# A nanobody against the helices and tail of a STAS domain

This site on a STAS domain-containing protein posed a mixed chemical problem. Nonpolar side chains lay beside charged ones across helices, strands and a C-terminal tail, so a binder had to cover greasy surface without stranding polar groups away from water.

Target sequence: MSQASLREGAAGELQLAGVLDYSSGPALREQGGRLIRASQAAELVVDCSAVERSSSVGISLLLAFIRDARKAGKVLSVRALPDDMREIAKVSSLLEILPLQE

Starting nanobody (VHH): QVQLVETGGGLVQTGGSLRLSCKASGRTSILNVYGWFRQAPGKERDFVAKITKRGGRTTYADSVKGRFTISRDNASNMVYLLMNNLKPEDTAVYYCAASVYAFFDDDGPEDFNYWGQGTQVTVSS

Predicted complex (target, then binder):
Amino acid sequence: MSQASLREGAAGELQLAGVLDYSSGPALREQGGRLIRASQAAELVVDCSAVERSSSVGISLLLAFIRDARKAGKVLSVRALPDDMREIAKVSSLLEILPLQE
Amino acid sequence: QVQLVETGGGLVQTGGSLRLSCKASGRTSILNVYGWFRQAPGKERDFVAKITKRGGRTTYADSVKGRFTISRDNASNMVYLLMNNLKPEDTAVYYCAASVYAFFDDDGPEDFNYWGQGTQVTVSS
């Protein structure tokens, strides 16, 4: 239920789920890097529809995943950004520059 | 997926002007930077100009500053390159490009995720 996770379901679709905070952040950061580098898809999406709650760690994770994807020559975008993450991105002046799907 | 289609290339005399257009279609909401590159015969693809989709901040190659103007119309997903005072060395295939990321300072071809097919510009003496 509240345990955070990140996994690749359909090719190129990374499901981010659970509570994103200091306790879950480091493991998700490492797992995201591995999934992004290993994925056979050139265009990736991080689906946030199953995120329950997020601190600023969630935005930091997304930025890290974007950097990893760029290093790997891949395009990464974000889908279904929840309201709490959207508000954090807004107050950090990041909402306008994140590659958000509609 | 994103598609970019350039129009407006052609033959023009030295000192003349030309406006290139680029239509972006598909999943354009993820795009944050538009750019123009050019490739002259026997040369690599060189940066010309870029513009951020939000904020409209522009960057130009030194060789075109003061002569070329990049602009965009976000409502129509159009990007333009107005080229004034054209010179024979501006002869090239011009490519529209787009990137999903706005906060990197690189202006190389490897920093752009999507490309058009190119449109030829020939400047005669």

Residues are numbered sequentially along each chain, not by an antibody scheme. All structures, and every gain, loss or neutral effect described here, were computational estimates rather than measurements. Each step mutated the best design so far and was compared with it.

## The target's tail and the helix bearing Arg70

Step 1. The Asn32Leu variant, set against the starting design, was predicted to be a stronger binder. In CDR1, Asn32 had rested against target Ile97 and hydrogen-bonded to its backbone. Leucine gave up that bond but lay across target Ile97, Leu98 and Pro99. Elsewhere, binder Tyr101 lost a hydrogen bond to the backbone of target Leu76, and binder Asp106 lost its salt bridge to target Arg70. Covering the nonpolar stretch where the helix met the tail probably outweighed these losses. Leu32 was carried forward.

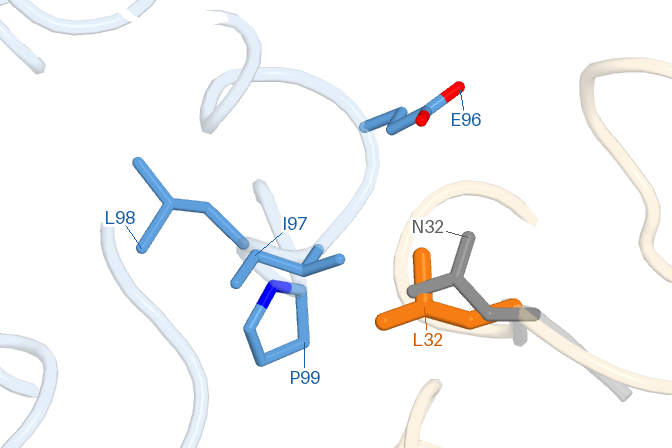
Asn32Leu beside target Glu96, Ile97, Leu98 and Pro99, with the old side chain in gray, the new one in orange and target residues in blue. Throughout, dashed lines are the polar contacts of just the one model drawn; the description keeps to bonds found in a majority of the models.

Step 2. For Tyr101Leu+Asp111Asn, the predicted outcome was a loss of affinity. In CDR3, Tyr101 had leaned on target Ile66 and Arg70 and hydrogen-bonded to the backbone of Lys74, whereas leucine reached only Arg70. Binder Asp111, in the same loop, had formed a salt bridge with that arginine, which asparagine reduced to a hydrogen bond. Either mutation could have been responsible, and neither was kept.

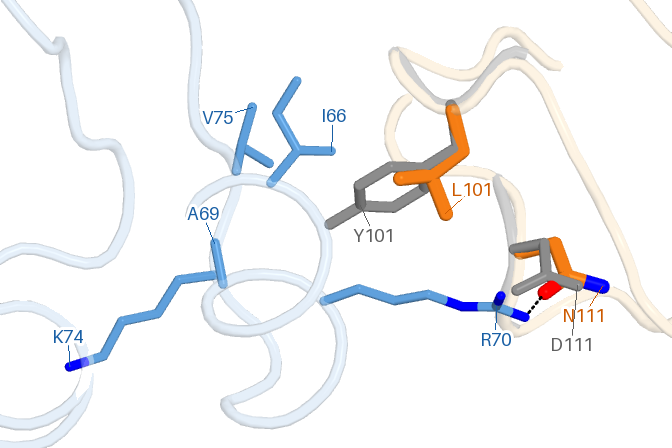
Tyr101Leu+Asp111Asn with target Ile66, Arg70 and Lys74.

Step 3. The binder bearing Ser29Thr was predicted to engage the target about as tightly as the best design so far. Ser29, in CDR1, had touched target Glu102 and hydrogen-bonded to the backbone of Leu100 and Glu102. Threonine bonded to the backbone of target Leu100 and Gln101, suggesting that either small hydroxyl side chain could hold the tail. Serine stayed.

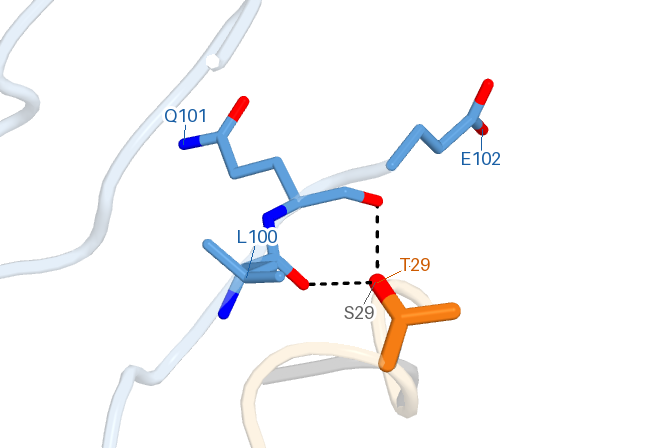
Ser29Thr with target Leu100, Gln101 and Glu102.

Step 4. Tyr101Val appeared to impair modelled binding severely. Valine still met target Arg70 but lacked tyrosine's contacts with Ile66 and the Lys74 backbone. A short, branched side chain was probably a poor substitute for a broad ring, which can lie along an arginine. The mutation was dropped.

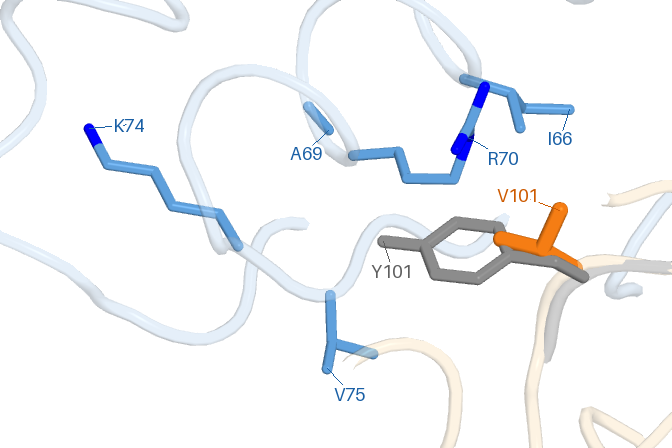
Tyr101Val with target Ile66, Arg70 and Lys74.

Step 5. The Tyr101Met variant, set against the best design so far, was predicted to be a far weaker binder. Methionine likewise retained target Arg70 while losing Ile66 and the bond to Lys74. Length and flexibility did not seem to replace an aromatic face, and tyrosine remained in place.

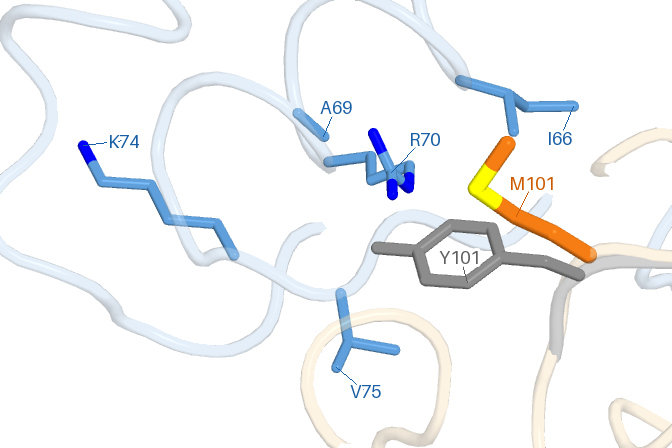
Tyr101Met with target Ile66, Arg70 and Lys74.

## CDR1 beside target Gln101

Step 6. For Ile30Leu, the predicted outcome was a large loss of affinity. Binder Ile30 had nestled against target Ser77, Pro99 and Gln101, bridging a strand and the tail. The leucine variant could not be placed reliably on the target, so its contacts were unknown. Because the two side chains are isomers, the result suggested that the position of the branch mattered. Isoleucine was retained.

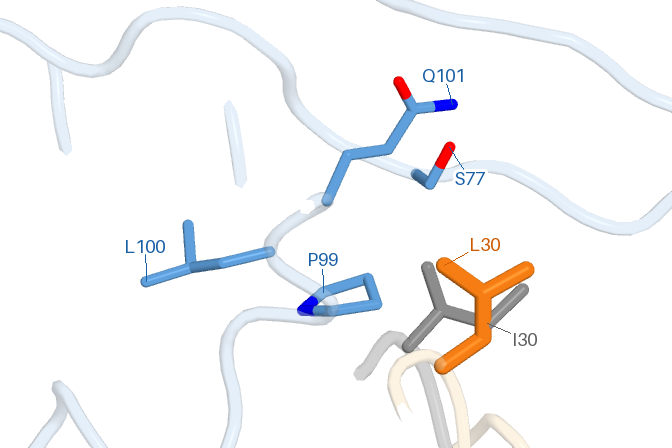
Ile30Leu with target Ser77, Pro99 and Gln101.

Step 7. The binder bearing Arg27Leu was predicted to engage the target more tightly than the best design so far. Both arginine and leucine at this CDR1 position rested against target Gln101, so the contacts did not explain the gain. Leucine may simply have been cheaper to withdraw from water than a charged side chain with no salt bridge to the target. Leu27 was carried forward with Leu32.

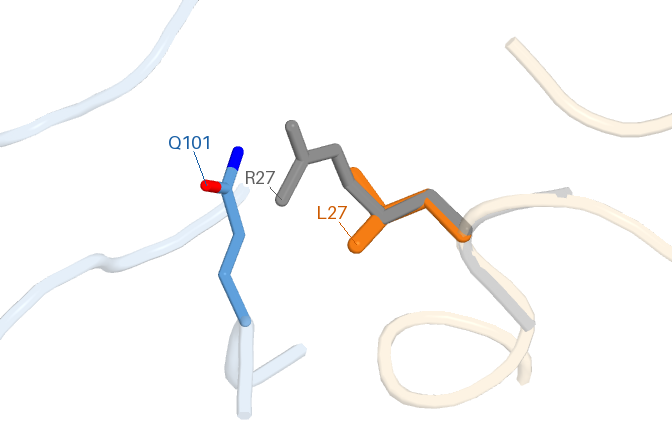
Arg27Leu with target Gln101.

## CDR2, CDR3 and the charged helical residues

Step 8. Asp111Ile appeared to have essentially no effect on modelled binding. The CDR3 aspartate's salt bridge with target Arg70 gave way to a glancing contact from isoleucine. The ion pair apparently contributed little, as is common where water competes for both charges. This pointed toward Tyr101Leu as the cause of the loss in step 2, although that mutation was not tried alone. Aspartate stayed.

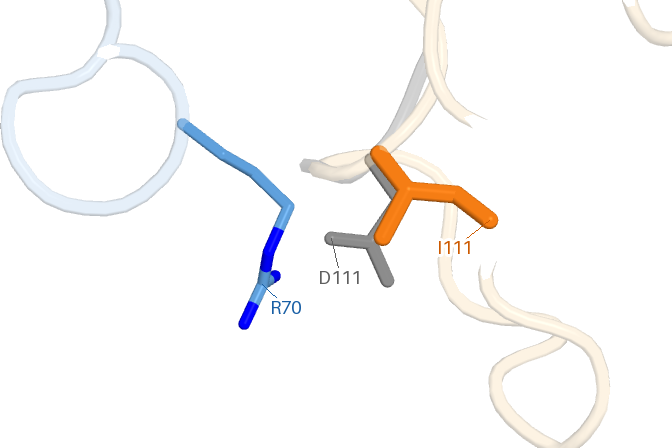
Asp111Ile with target Arg70.

Step 9. The Arg54Asn variant was predicted to be roughly equivalent to the best design so far. Arg54, in CDR2, had lain against target Glu96 and formed a salt bridge with it. Asparagine stayed in contact and hydrogen-bonded to the glutamate's backbone instead. Either the new bond compensated or the charge pairing had been worth little. The mutation was not adopted.

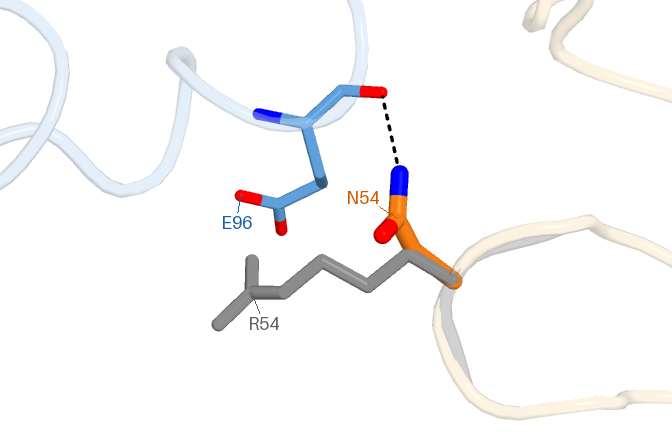
Arg54Asn with target Glu96.

Step 10. For Asp107Thr, the predicted outcome was no appreciable change in affinity. Neither side chain at this CDR3 position made lasting contact with the target, which probably accounted for the result. Binder Tyr101 regained a hydrogen bond to the backbone of target Leu76, without evident benefit. Aspartate was retained.

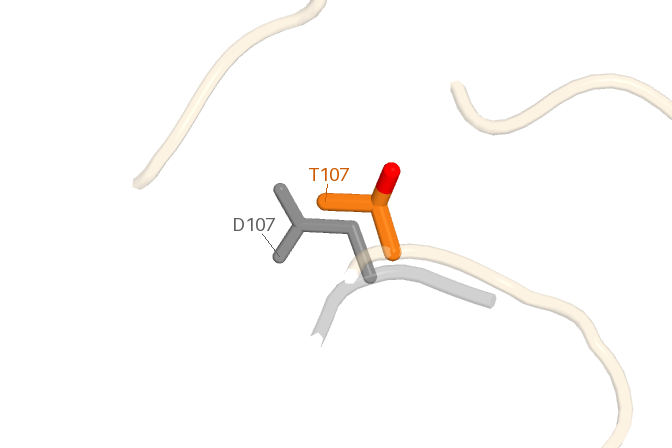
Asp107Thr, with no target residue near enough to be drawn.

Step 11. The binder bearing Arg54His+Tyr101Trp was predicted to engage the target more tightly than the best design so far. In CDR2, histidine remained against target Glu96 without the salt bridge. In CDR3, tryptophan lay against target Arg70 but gave up tyrosine's contact with Ile66 and the hydrogen bonds it had by then made to the backbone of Arg70 and Lys74. Meanwhile, the backbone of binder Phe103 gained a hydrogen bond to target Arg70.

A larger aromatic face beside the arginine was a plausible reason, consistent with the losses seen for nonaromatic replacements. Neither mutation was isolated, however, so the gain belonged to the pair. Both joined Leu27 and Leu32 in the best design so far.

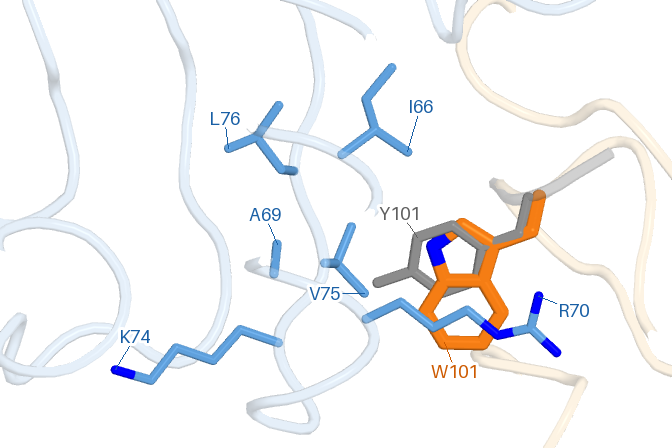
Tyr101Trp with target Ile66, Arg70, Lys74 and Leu76.

## CDR1 and the nonpolar stretch of CDR3

Step 12. Leu27Phe+Ile30Leu appeared to impair modelled binding severely. Phenylalanine lost the contact that binder Leu27 had made with target Gln101. Binder Leu30 kept isoleucine's contacts with target Ser77 and Pro99 and added a backbone-to-backbone hydrogen bond with Leu100, but it too let go of Gln101. Ile30Leu had been very damaging alone and might have sufficed here, leaving the effect of Leu27Phe uncertain. Both were discarded.

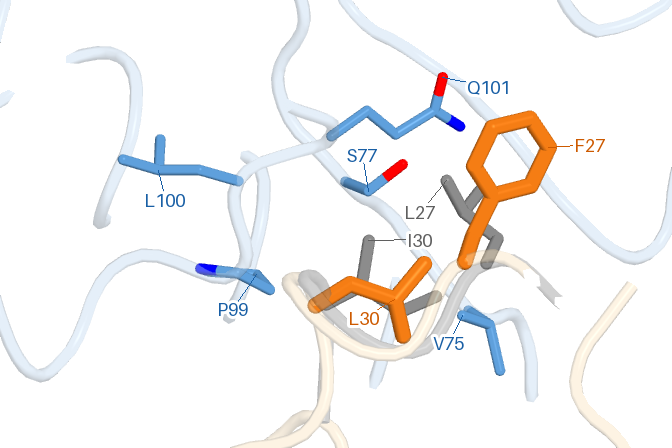
Leu27Phe+Ile30Leu with target Ser77, Pro99, Leu100 and Gln101.

Step 13. The Ile30Arg variant, set against the best design so far, was predicted to be a far weaker binder. Isoleucine had fitted among target Ser77, Pro99 and Gln101, whereas arginine yielded no trustworthy bound arrangement. A spot that had not tolerated leucine was presumably also ill suited to a long, charged side chain. Isoleucine stayed.

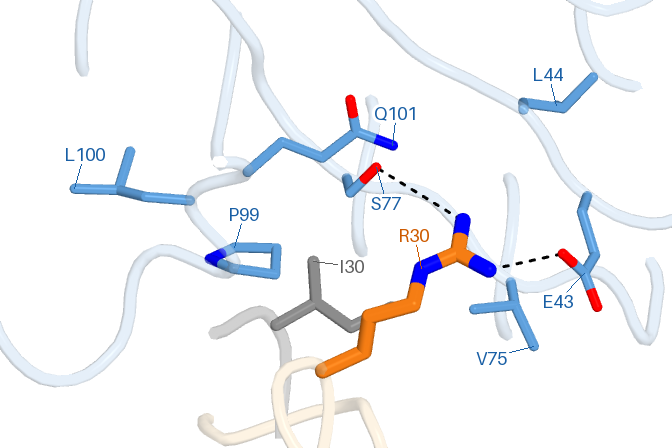
Ile30Arg with target Glu43, Ser77, Pro99 and Gln101.

Step 14. For Phe103Trp, the predicted outcome was little or no change in affinity. The CDR3 ring exchanged contact with target Ile97 for contact with Ile66, while the binder's backbone kept its hydrogen bond to target Arg70. Trading one helical isoleucine for another seemed to be an even exchange, and phenylalanine was retained.

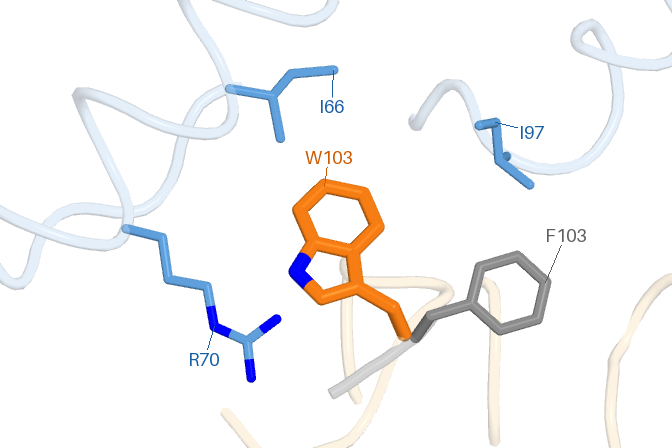
Phe103Trp with target Ile66, Arg70 and Ile97.

Step 15. The binder bearing Ser29Asn+Val100Ile was predicted to engage the target less tightly than the best design so far. In CDR1, asparagine touched target Gln101 and bonded to its backbone, replacing serine's bonds to Leu100 and Glu102. In CDR3, isoleucine kept valine's contact with target Val75 and also reached Leu76. Elsewhere, binder Leu32 parted from target Pro99, and binder Tyr114 lost its hydrogen bond to target Glu43. The added bulk may have shifted the binder, though the two mutations could not be separated. Neither was kept.

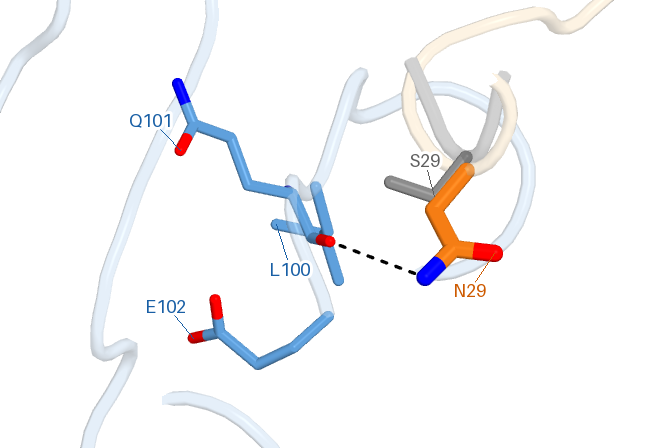
Ser29Asn with target Leu100, Gln101 and Glu102.

Step 16. Val100Phe appeared to weaken modelled binding greatly. Binder Val100 had touched only target Val75, while phenylalanine also reached Ile66, Arg70, Leu76 and Pro99. Binder Trp101 gained contact with target Ile66 as well. These wider contacts did not explain the loss, although the ring may have crowded a space better suited to a small side chain. Valine stayed.

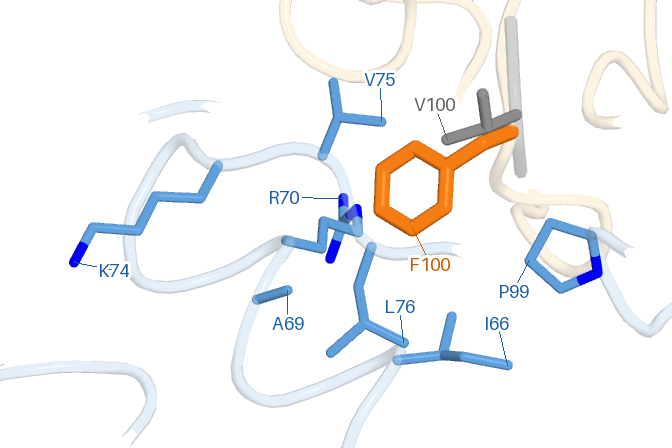
Val100Phe with target Ile66, Arg70, Val75, Leu76 and Pro99.

## The backbone of the target's tail

Step 17. The Ser29Met variant was predicted to be a far weaker binder than the best design so far. Serine had hydrogen-bonded to the backbone of target Leu100 and Glu102, but no dependable complex emerged with methionine. The longer side chain, lacking a hydroxyl, probably could neither make the same bonds nor sit as close to the tail. It was not adopted.

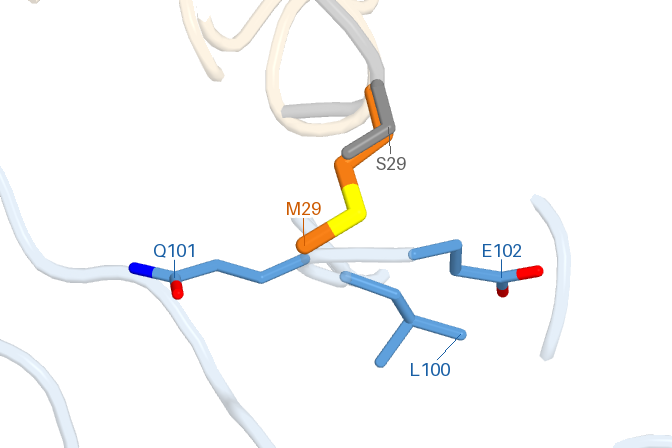
Ser29Met laid onto the earlier design's pose, with target Leu100, Gln101 and Glu102.

Step 18. For Ser29Tyr, the predicted outcome was a large loss of affinity. The variant's position on the target was again too uncertain to read contacts from. Tyrosine has a hydroxyl, but its ring probably held that group too far out to reproduce serine's bonds to the tail. Serine was retained.

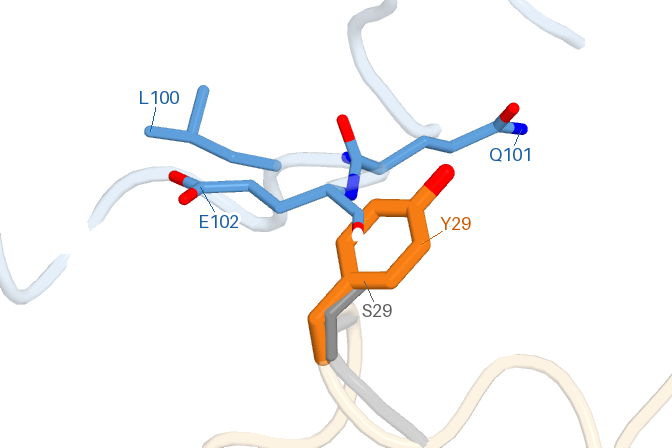
Ser29Tyr laid onto the earlier design's pose, with target Leu100, Gln101 and Glu102.

## The whole interface

The best design overall was Arg27Leu+Asn32Leu+Arg54His+Tyr101Trp. It was predicted to bind far better than the starting nanobody, and its interface was modelled with confidence.

Final sequence: QVQLVETGGGLVQTGGSLRLSCKASGLTSILLVYGWFRQAPGKERDFVAKITKHGGRTTYADSVKGRFTISRDNASNMVYLLMNNLKPEDTAVYYCAASVWAFFDDDGPEDFNYWGQGTQVTVSS

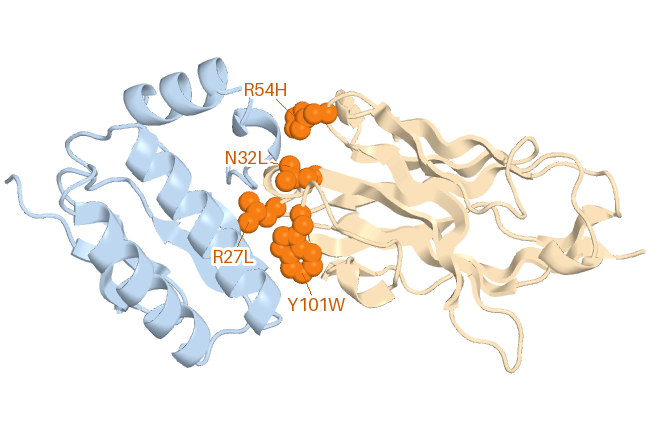
The final complex, with the target in pale blue, the binder in pale orange and side chains that differ from the start as orange spheres.

Along the target's tail, the predictions favored a closely fitted CDR1: leucine at binder position 32 over target Ile97, Leu98 and Pro99, leucine at 27 beside target Gln101, and isoleucine at 30 between strand and tail. Binder position 29 called for a small hydroxyl side chain, serine or threonine, to bond with the target's backbone.

In CDR3, they favored a compact valine at 100 against target Val75 and a large aromatic at 101 against target Arg70, with tryptophan's advantage seen only alongside binder His54. Either phenylalanine or tryptophan served at binder position 103, and the salt bridges from positions 54 and 111 each appeared dispensable.

The changes to avoid in the binder, according to these predictions, were bulky residues at 29, leucine or arginine at 30, phenylalanine at 100 and aliphatic replacements for the ring at 101.